The target is anhydro-N-acetylmuramic acid kinase from Planctomycetaceae, possibly a single domain of it: MKKLPETERLRLRQMGPSDIDFLCEILSNPEVMRFYPKQYTREEAYEWLDRQMGRYEEFGHGLWLVERKQDGRLVGQAGVVSQKIQGELWLEVGYMIHSQYWKRGFASEAAIACRDYAFNELNVEQVCSLIQPANIASQRVALKNQMKPHRLVQHYDKDHLQYIVQRSDL

The starting design is a 64-residue minibinder: MGRSIEEIQNTLEILKYIIKYLKKQPGEDVDEEDAKEFIKELEKELEEEEEEEEKEIKKEKKKK

Predicted starting complex, target first:
């Protein structure tokens, strides 16, 4: 099993059933879920958990929980997700930090670590992030991850700006 | 950050277009102050890269 991303302040780990209370809290948070169709119910948080656990089994990666090393608190989730975008297969770096931990650089730190994981452990040549254009905070993270805006795509019936970075850009 | 002047200019152009477009869409919630601050950050980065390029040009002229 590949070693999951770890940074100076953060450790990423797989989600499991024991994490459902954290998932319920973050996925029902209206600030965090601003660019999602709705806040999630507990049942929908279980579906989210099941989806990630299925991704781990099928691909060996997915969204992971982001732990702060200092005190072991969960500050969010981030990871590498297989996506089909306009008929093409991509690895997407995704990140979602709980609003109480925003503006501390955690999203950027986690996203960079996930990008490096994809390059070094999964041996891909490029990764992307799919970001609704109104989500300015996420675009800042993509730019800090050395990404460039590439194109607009439809993803789940919403316009998303596909940011990309290639291994050779680094 | 290691972005070129052209990359920063292209990003600014895309962002300004998208923000202008989103203001016209019903139901889109764009934080205009956050968007303006984001653009200012990139404009500052562009200015810094242009100053660095100007210094390199002066350096190259002195080597000739």
């Amino acid at each position: 099993m590949k070693k999951l991303p770890e940074t100076e302040r953060l450790r990423l780990r797989q989600m499991g059933p024991s994490d459902i209370d954290f998932l319920c809290e973050i996925l029902s948070n209206p600030e965090v879920m601003r660019f999602y169709p709705k806040q999630y119910t507990r049942e929908e948080a279980y579906e989210w958990l099941d989806r990630q656990m299925g991704r781990y089994e099928e691909f060996g990666h997915g969204l992971w929980l982001v732990e702060r090393k200092q005190d072991g608190r969960l500050v969010g989730q981030a990871g590498v997700v297989s996506q089909k975008i306009q008929g093409e297969l991509w690895l997407e770096v995704g990140y979602m930090i709980h609003s109480q931990y925003w503006k501390r650089g955690f999203a950027s730190e986690a996203a960079i670590a996930c990008r490096d994981y994809a390059f070094n452990e999964l041996n891909v040549e490029q990764v992307c992030s799919l970001i609704q254009p109104a989500n300015i905070a996420s675009q800042r993270v993509a730019l800090k991850n050395q990404m460039k805006p590439h194109r607009l795509v439809q993803h789940y019936d919403k316009d998303h700006l596909q940011y990309i970075v290639q291994r050779s850009d680094l | 950050m290691g972005r070129s002047i052209e990359e920063i200019q292209n990003t600014l152009e895309i962002l300004k277009y998208i923000i202008k477009y989103l203001k016209k869409q019903p139901g889109e919630d764009v934080d205009e102050e956050d968007a303006k601050e984001f653009i200012k950050e990139l404009e500052k980065e562009l200015e810094e890269e242009e100053e660095e390029e100007e210094k390199e040009i002066k350096k190259e002229k002195k080597k000739k």

The site spans a target helix bearing I136, Q139, R140 and L143, strands bearing K148, P149 and L161, and loops bearing R34, P133 and A134. In helix 1 of the binder, T11 and I14 rest on target P149, I18 on P133 and L161, and L22 on P133 and A134. In helix 2, F38 lies against the target helix, flanked by A35 on target I136 and L42 on target L143. Salt bridges surround this largely nonpolar patch, joining binder E7 to target K148, binder D29 to target R34, and binder D34 and E41 to target R140.

All structures and changes in binding described here are computed, and none has been measured. Each mutant is compared with the parent sequence, the best design up to that point, and all substitutions are in the binder.

The mutant I14M/E37D/K44E is predicted to strengthen binding. In helix 1, M14 keeps the contact that isoleucine makes with target P149. In helix 2, position 37 only grazes target R140 as either acid, position 44 has no lasting target contact before or after, and binder A35 loses its packing against target I136. A flexible methionine may fit the strand surface better, but the contacts show no clear gain and no single substitution can be credited. All three enter the parent sequence.

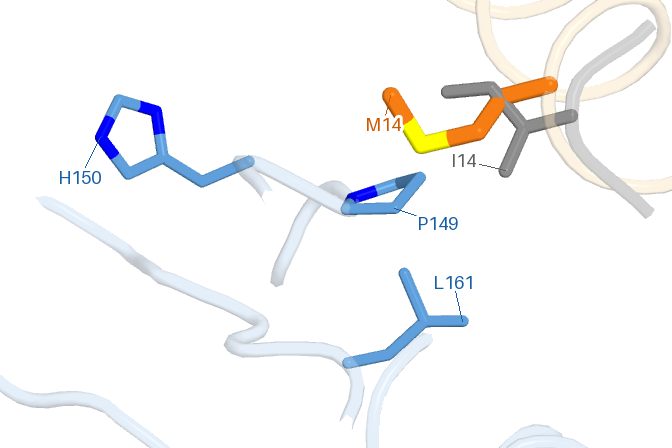
I14M beside target P149, H150 and L161, with the old side chain in gray, the new one in orange and target residues in blue. Only one of the repeated predictions is pictured each time, with dashes for its possible hydrogen bonds; the text follows the consensus of the predictions, so the two can differ.

R3V is strongly disfavored by the calculation. Binder R3, in the loop preceding helix 1, hydrogen-bonds to the backbone of target L143, whereas the mutant cannot be placed on the target with confidence. Valine has neither the reach nor the side-chain donors of arginine, which may leave this end of the binder untethered. R3 is retained.

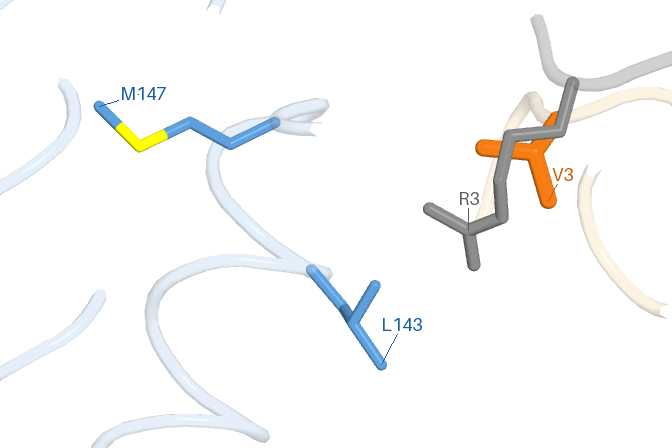
R3V with target L143 and M147.

With D34S, predicted binding is much weaker. D34 in helix 2 lies against target I136 and forms a salt bridge with target R140, and no reliable complex emerges with serine. A small, neutral side chain probably cannot replace the carboxylate as a partner for the arginine, and the substitution is dropped.

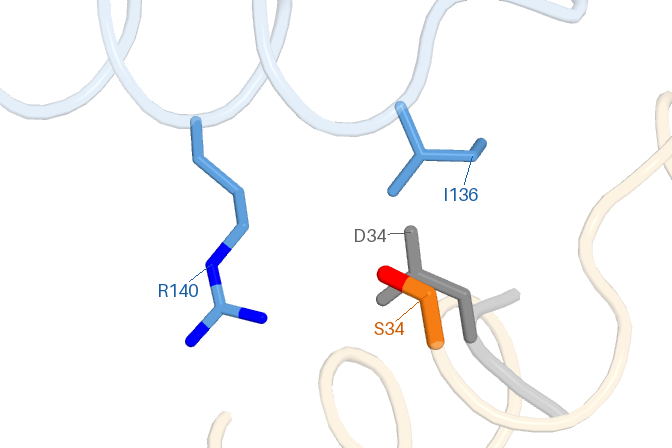
D34S with target I136 and R140.

Y21N is predicted to boost binding. The tyrosine, in helix 1, only brushes target D159, and the asparagine makes no persistent contact with the target. Removing a bulky ring that contributes little packing may ease the fit at the rim, although the contacts themselves do not explain the gain. N21 is carried forward.

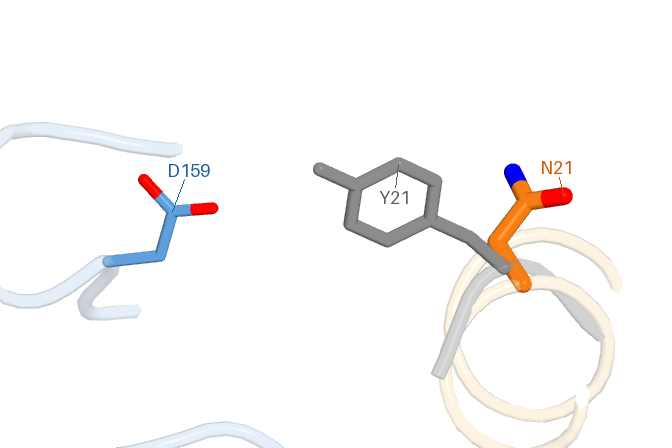
Y21N with target D159.

T11S is predicted to diminish binding sharply. Both threonine and serine at this helix 1 position sit against target P149, so no lost partner accounts for the result. The threonine methyl group may make for a snugger fit in this particular arrangement of the complex. The parent sequence keeps T11.

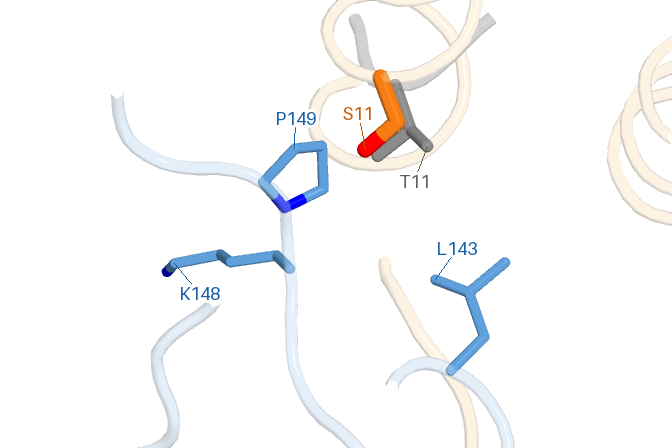
T11S with target L143, K148 and P149.

The calculation strongly disfavors L22F. Leucine, late in helix 1, nestles against target loop residues P133 and A134, while the phenylalanine mutant has no well-defined binding mode. Since both side chains are hydrophobic, the likely difficulty is the size and flat shape of the ring. L22 stays.

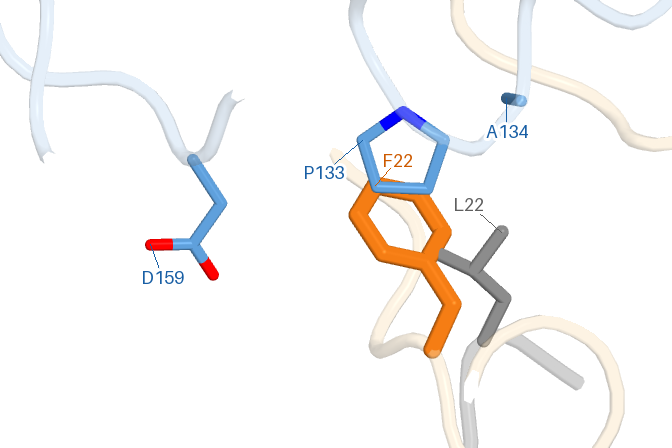
L22F with target P133, A134 and D159.

For D34A/E41P/L42V, predicted binding is far weaker. In helix 2 of the parent sequence, D34 and E41 pair with target R140 and L42 covers target L143; the placement of the mutant is uncertain. The substitutions remove both acidic partners of the arginine, shorten a hydrophobic side chain and put a proline into a helix. Any of these could be responsible, and none is kept.

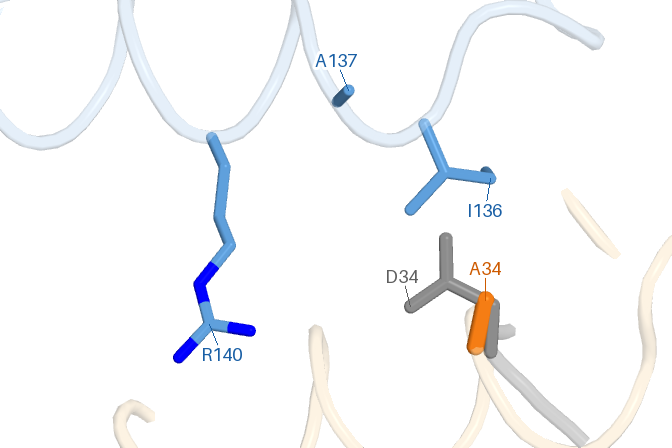
D34A with target I136, A137 and R140.

D29N is predicted to weaken binding. From the loop between the binder helices, D29 engages target R34 through a backbone hydrogen bond and a salt bridge. Asparagine preserves the hydrogen bond but loses the salt bridge. Because the two side chains are nearly the same size, the result points to a contribution from the negative charge. The aspartate is retained.

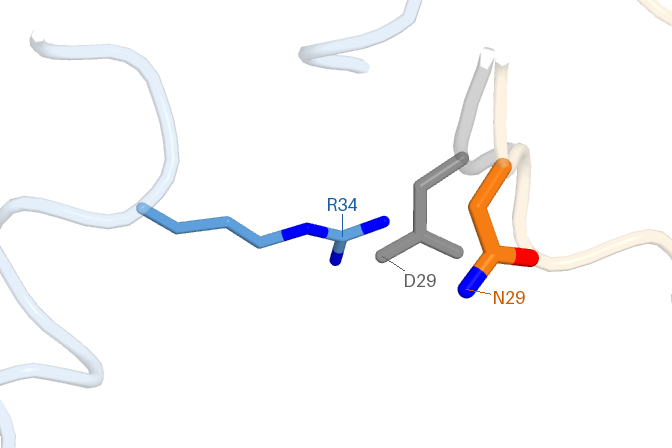
D29N with target R34.

L42F is predicted to diminish binding greatly. L42 in helix 2 meets target L143 in a leucine-to-leucine contact, and with phenylalanine the calculation finds no dependable orientation. As at binder position 22, an aromatic ring may be a poor fit where a branched aliphatic group sits. The parent sequence is unchanged.

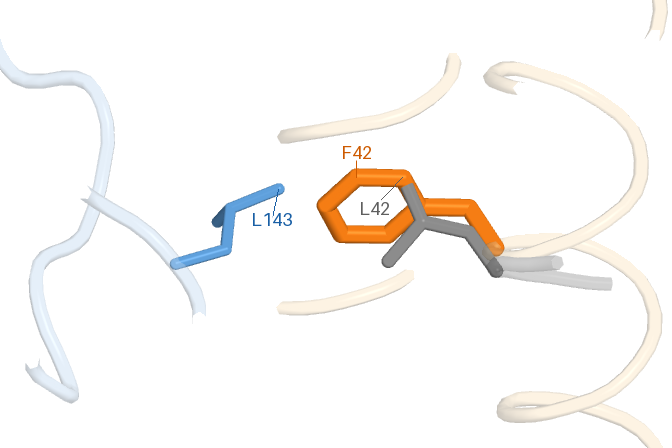
L42F with target L143.

The mutant R3L/D37Y/L42Y is heavily disfavored by the calculation. It replaces binder R3, which bonds to the backbone of target L143, binder L42, which leans on the same residue, and binder D37, which lies at the fringe of target R140. No trustworthy complex results. The outcome agrees with those of R3V and L42F, but it cannot be apportioned among the substitutions, and all are discarded.

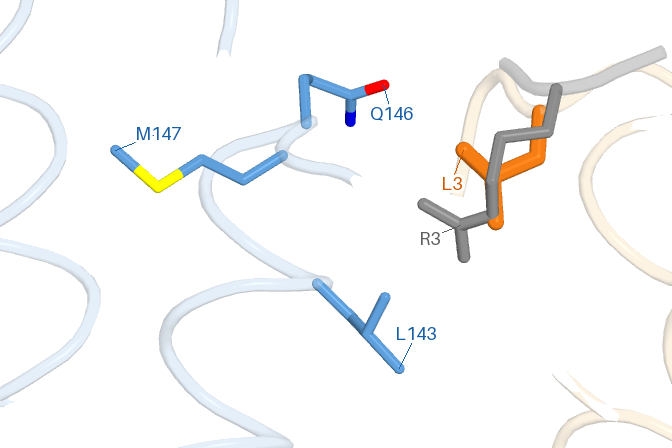
R3L with target L143, Q146 and M147, the mutant superposed on the pose of the parent sequence.

With T11A, predicted binding is much weaker. The contact of T11 with target P149 has no clear counterpart, because the mutant does not dock convincingly. Alanine is generally a better helix former than threonine, so poorer packing is a likelier cause than damage to helix 1. Together with T11S, this suggests that the current pose relies on the full threonine side chain, which is retained.

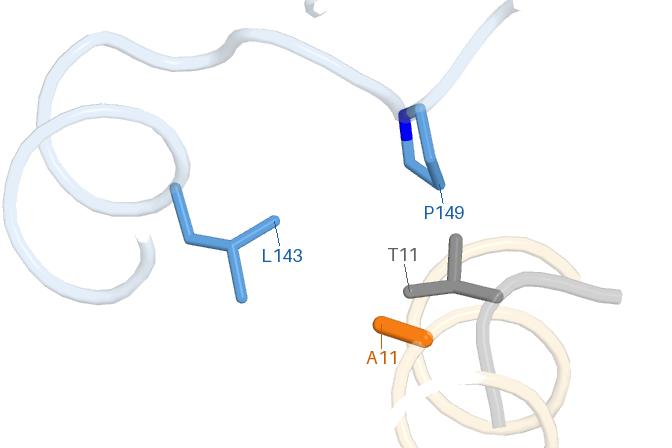
T11A with target L143 and P149.

M14Y/I18H/A35F is predicted to weaken binding markedly. In the parent sequence, M14 lies along target P149 and R151, I18 sits on target P133 and L161, and A35 in helix 2 lightly touches target I136. The contacts of the mutant cannot be assigned reliably. Larger rings at positions 14 and 35 could crowd the interface, and histidine brings polarity to a nonpolar patch, but these effects are not separated. The mutant is set aside.

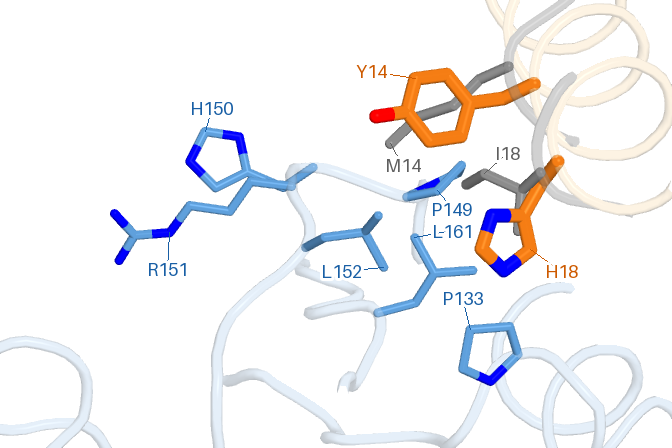
M14Y and I18H with target P133, P149, R151 and L161, the mutant superposed on the pose of the parent sequence.

The calculation strongly disfavors R3Y. In place of a complex with R3 bonded to the backbone of target L143, it yields only an uncertain arrangement. Tyrosine is large and can donate a hydrogen bond, yet it fares as valine does, which suggests that the flexible reach or charge of arginine matters in this pose. R3 remains.

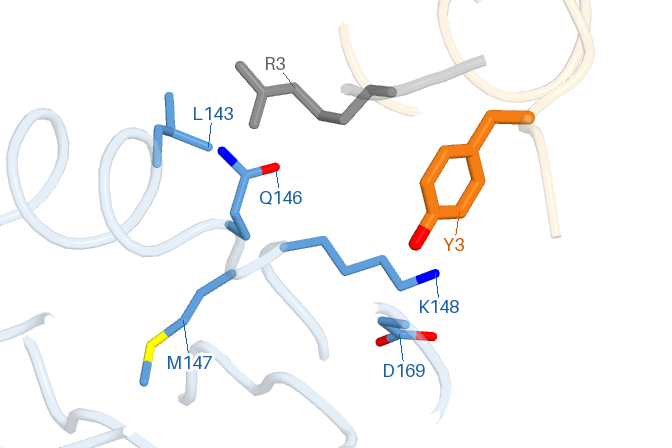
R3Y with target L143, K148 and D169, the mutant superposed on the pose of the parent sequence.

E45L is predicted to boost binding substantially. E45 in helix 2 has no stable target contact, whereas leucine makes light contact with target L143 and K148, and the binder shifts on the site. Binder T11 gains packing against target K148 and a hydrogen bond to the backbone of target P149. Meanwhile binder E7 loses its salt bridge to target K148, binder I18 leaves target P133, and binder R3 gives up its bond to target L143 and approaches the like-charged target K148.

Leucine suits the nonpolar surface offered by another leucine and the aliphatic stem of a lysine. Its own contacts are slight, however, so the benefit may arise largely from the repositioning. L45 joins the parent sequence.

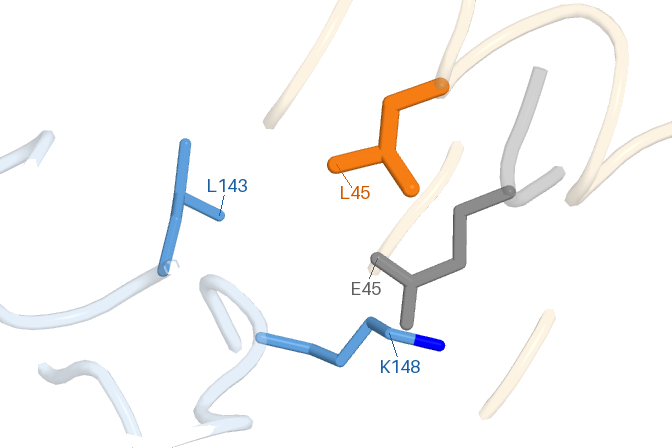
E45L with target L143 and K148, the previous binder superposed on the new pose.

T11S, now made in the L45 background, leaves predicted binding essentially unchanged. Threonine presses against target K148 and P149 and bonds to the P149 backbone, whereas serine only skims both residues. Binder L45, however, settles more closely onto target K148, which may offset the loss. The contrast with the earlier T11S mutant shows that the cost of a substitution can depend on its neighbors and on the pose. With no clear advantage to serine, T11 is kept.

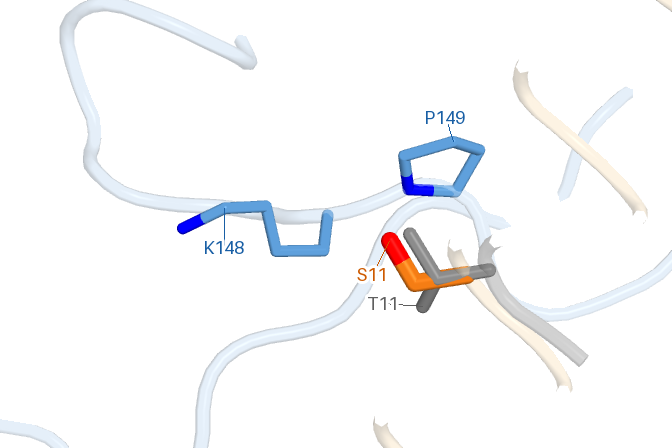
T11S with target K148 and P149.

For E7A/N10S/Q25E, predicted binding is far weaker. The original residues make only glancing contacts: E7 and N10 in helix 1 with target Q166 and with target P149 and H150, respectively, and loop residue Q25 with target A134. In the mutant, S10 and E25 have no regular partner, and A7 lies against target P149, H150 and R151 as the binder moves. Binder I8 reaches target P149, binder M14 reaches target P133, and binder T11 gains target L161 while losing its K148 contact and its bond to the P149 backbone. Helix 1 appears to slide into a less favorable register, even though binder R3 moves clear of target K148. The responsible substitution is not isolated, and none is adopted.

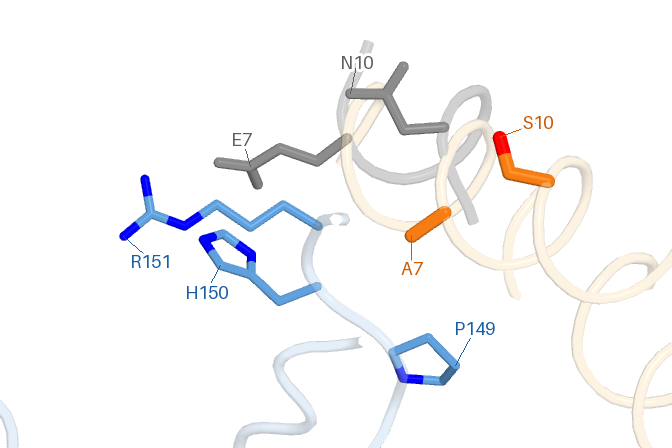
E7A and N10S with target P149, H150 and R151, the previous binder superposed on the new pose.

The best design overall carries I14M, Y21N, E37D, K44E and E45L, and has a confidently modelled interface and much stronger predicted binding than the start: MGRSIEEIQNTLEMLKYIIKNLKKQPGEDVDEEDAKDFIKELEELLEEEEEEEEKEIKKEKKKK

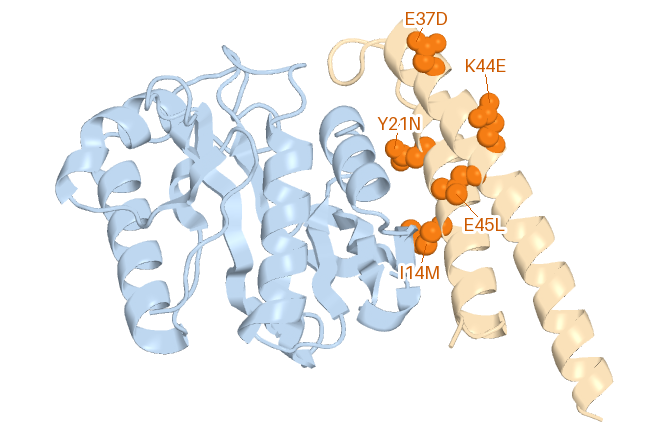
The final complex, with the target in pale blue, the binder in pale orange and side chains that differ from the start as orange spheres.

Against this target, the predictions favor a closely fitted hydrophobic face edged with acidic residues. On helix 1, T11, M14, L15 and I18 gather around target P149, with M14 extending to target H150, R151 and L152, Y17 covering target L152 and L161, and L22 now meeting target I136. Threonine is the safer choice at position 11, where serine is tolerated only in the L45 background. On helix 2, the ring of F38 spans target I136, Q139, R140 and L143, and leucine is preferred to glutamate at position 45. The roles of binder L15, Y17 and F38 rest on modelled contacts alone, as they are never varied.

At the rim, the models pair binder D34 and E41 with target R140 and binder E49 with target K148. Aspartate is also favored over asparagine at binder position 29, although only its backbone hydrogen bond to target R34 persists in the final complex, and asparagine is favored over tyrosine at the peripheral position 21. The predictions argue against neutralizing D29 or D34, placing aromatic rings at positions 22 or 42, trimming T11 to alanine, or exchanging R3 for a hydrophobic or aromatic residue. These cautions all derive from the pose that precedes E45L, and they are worth reassessing whenever the binder shifts on the site.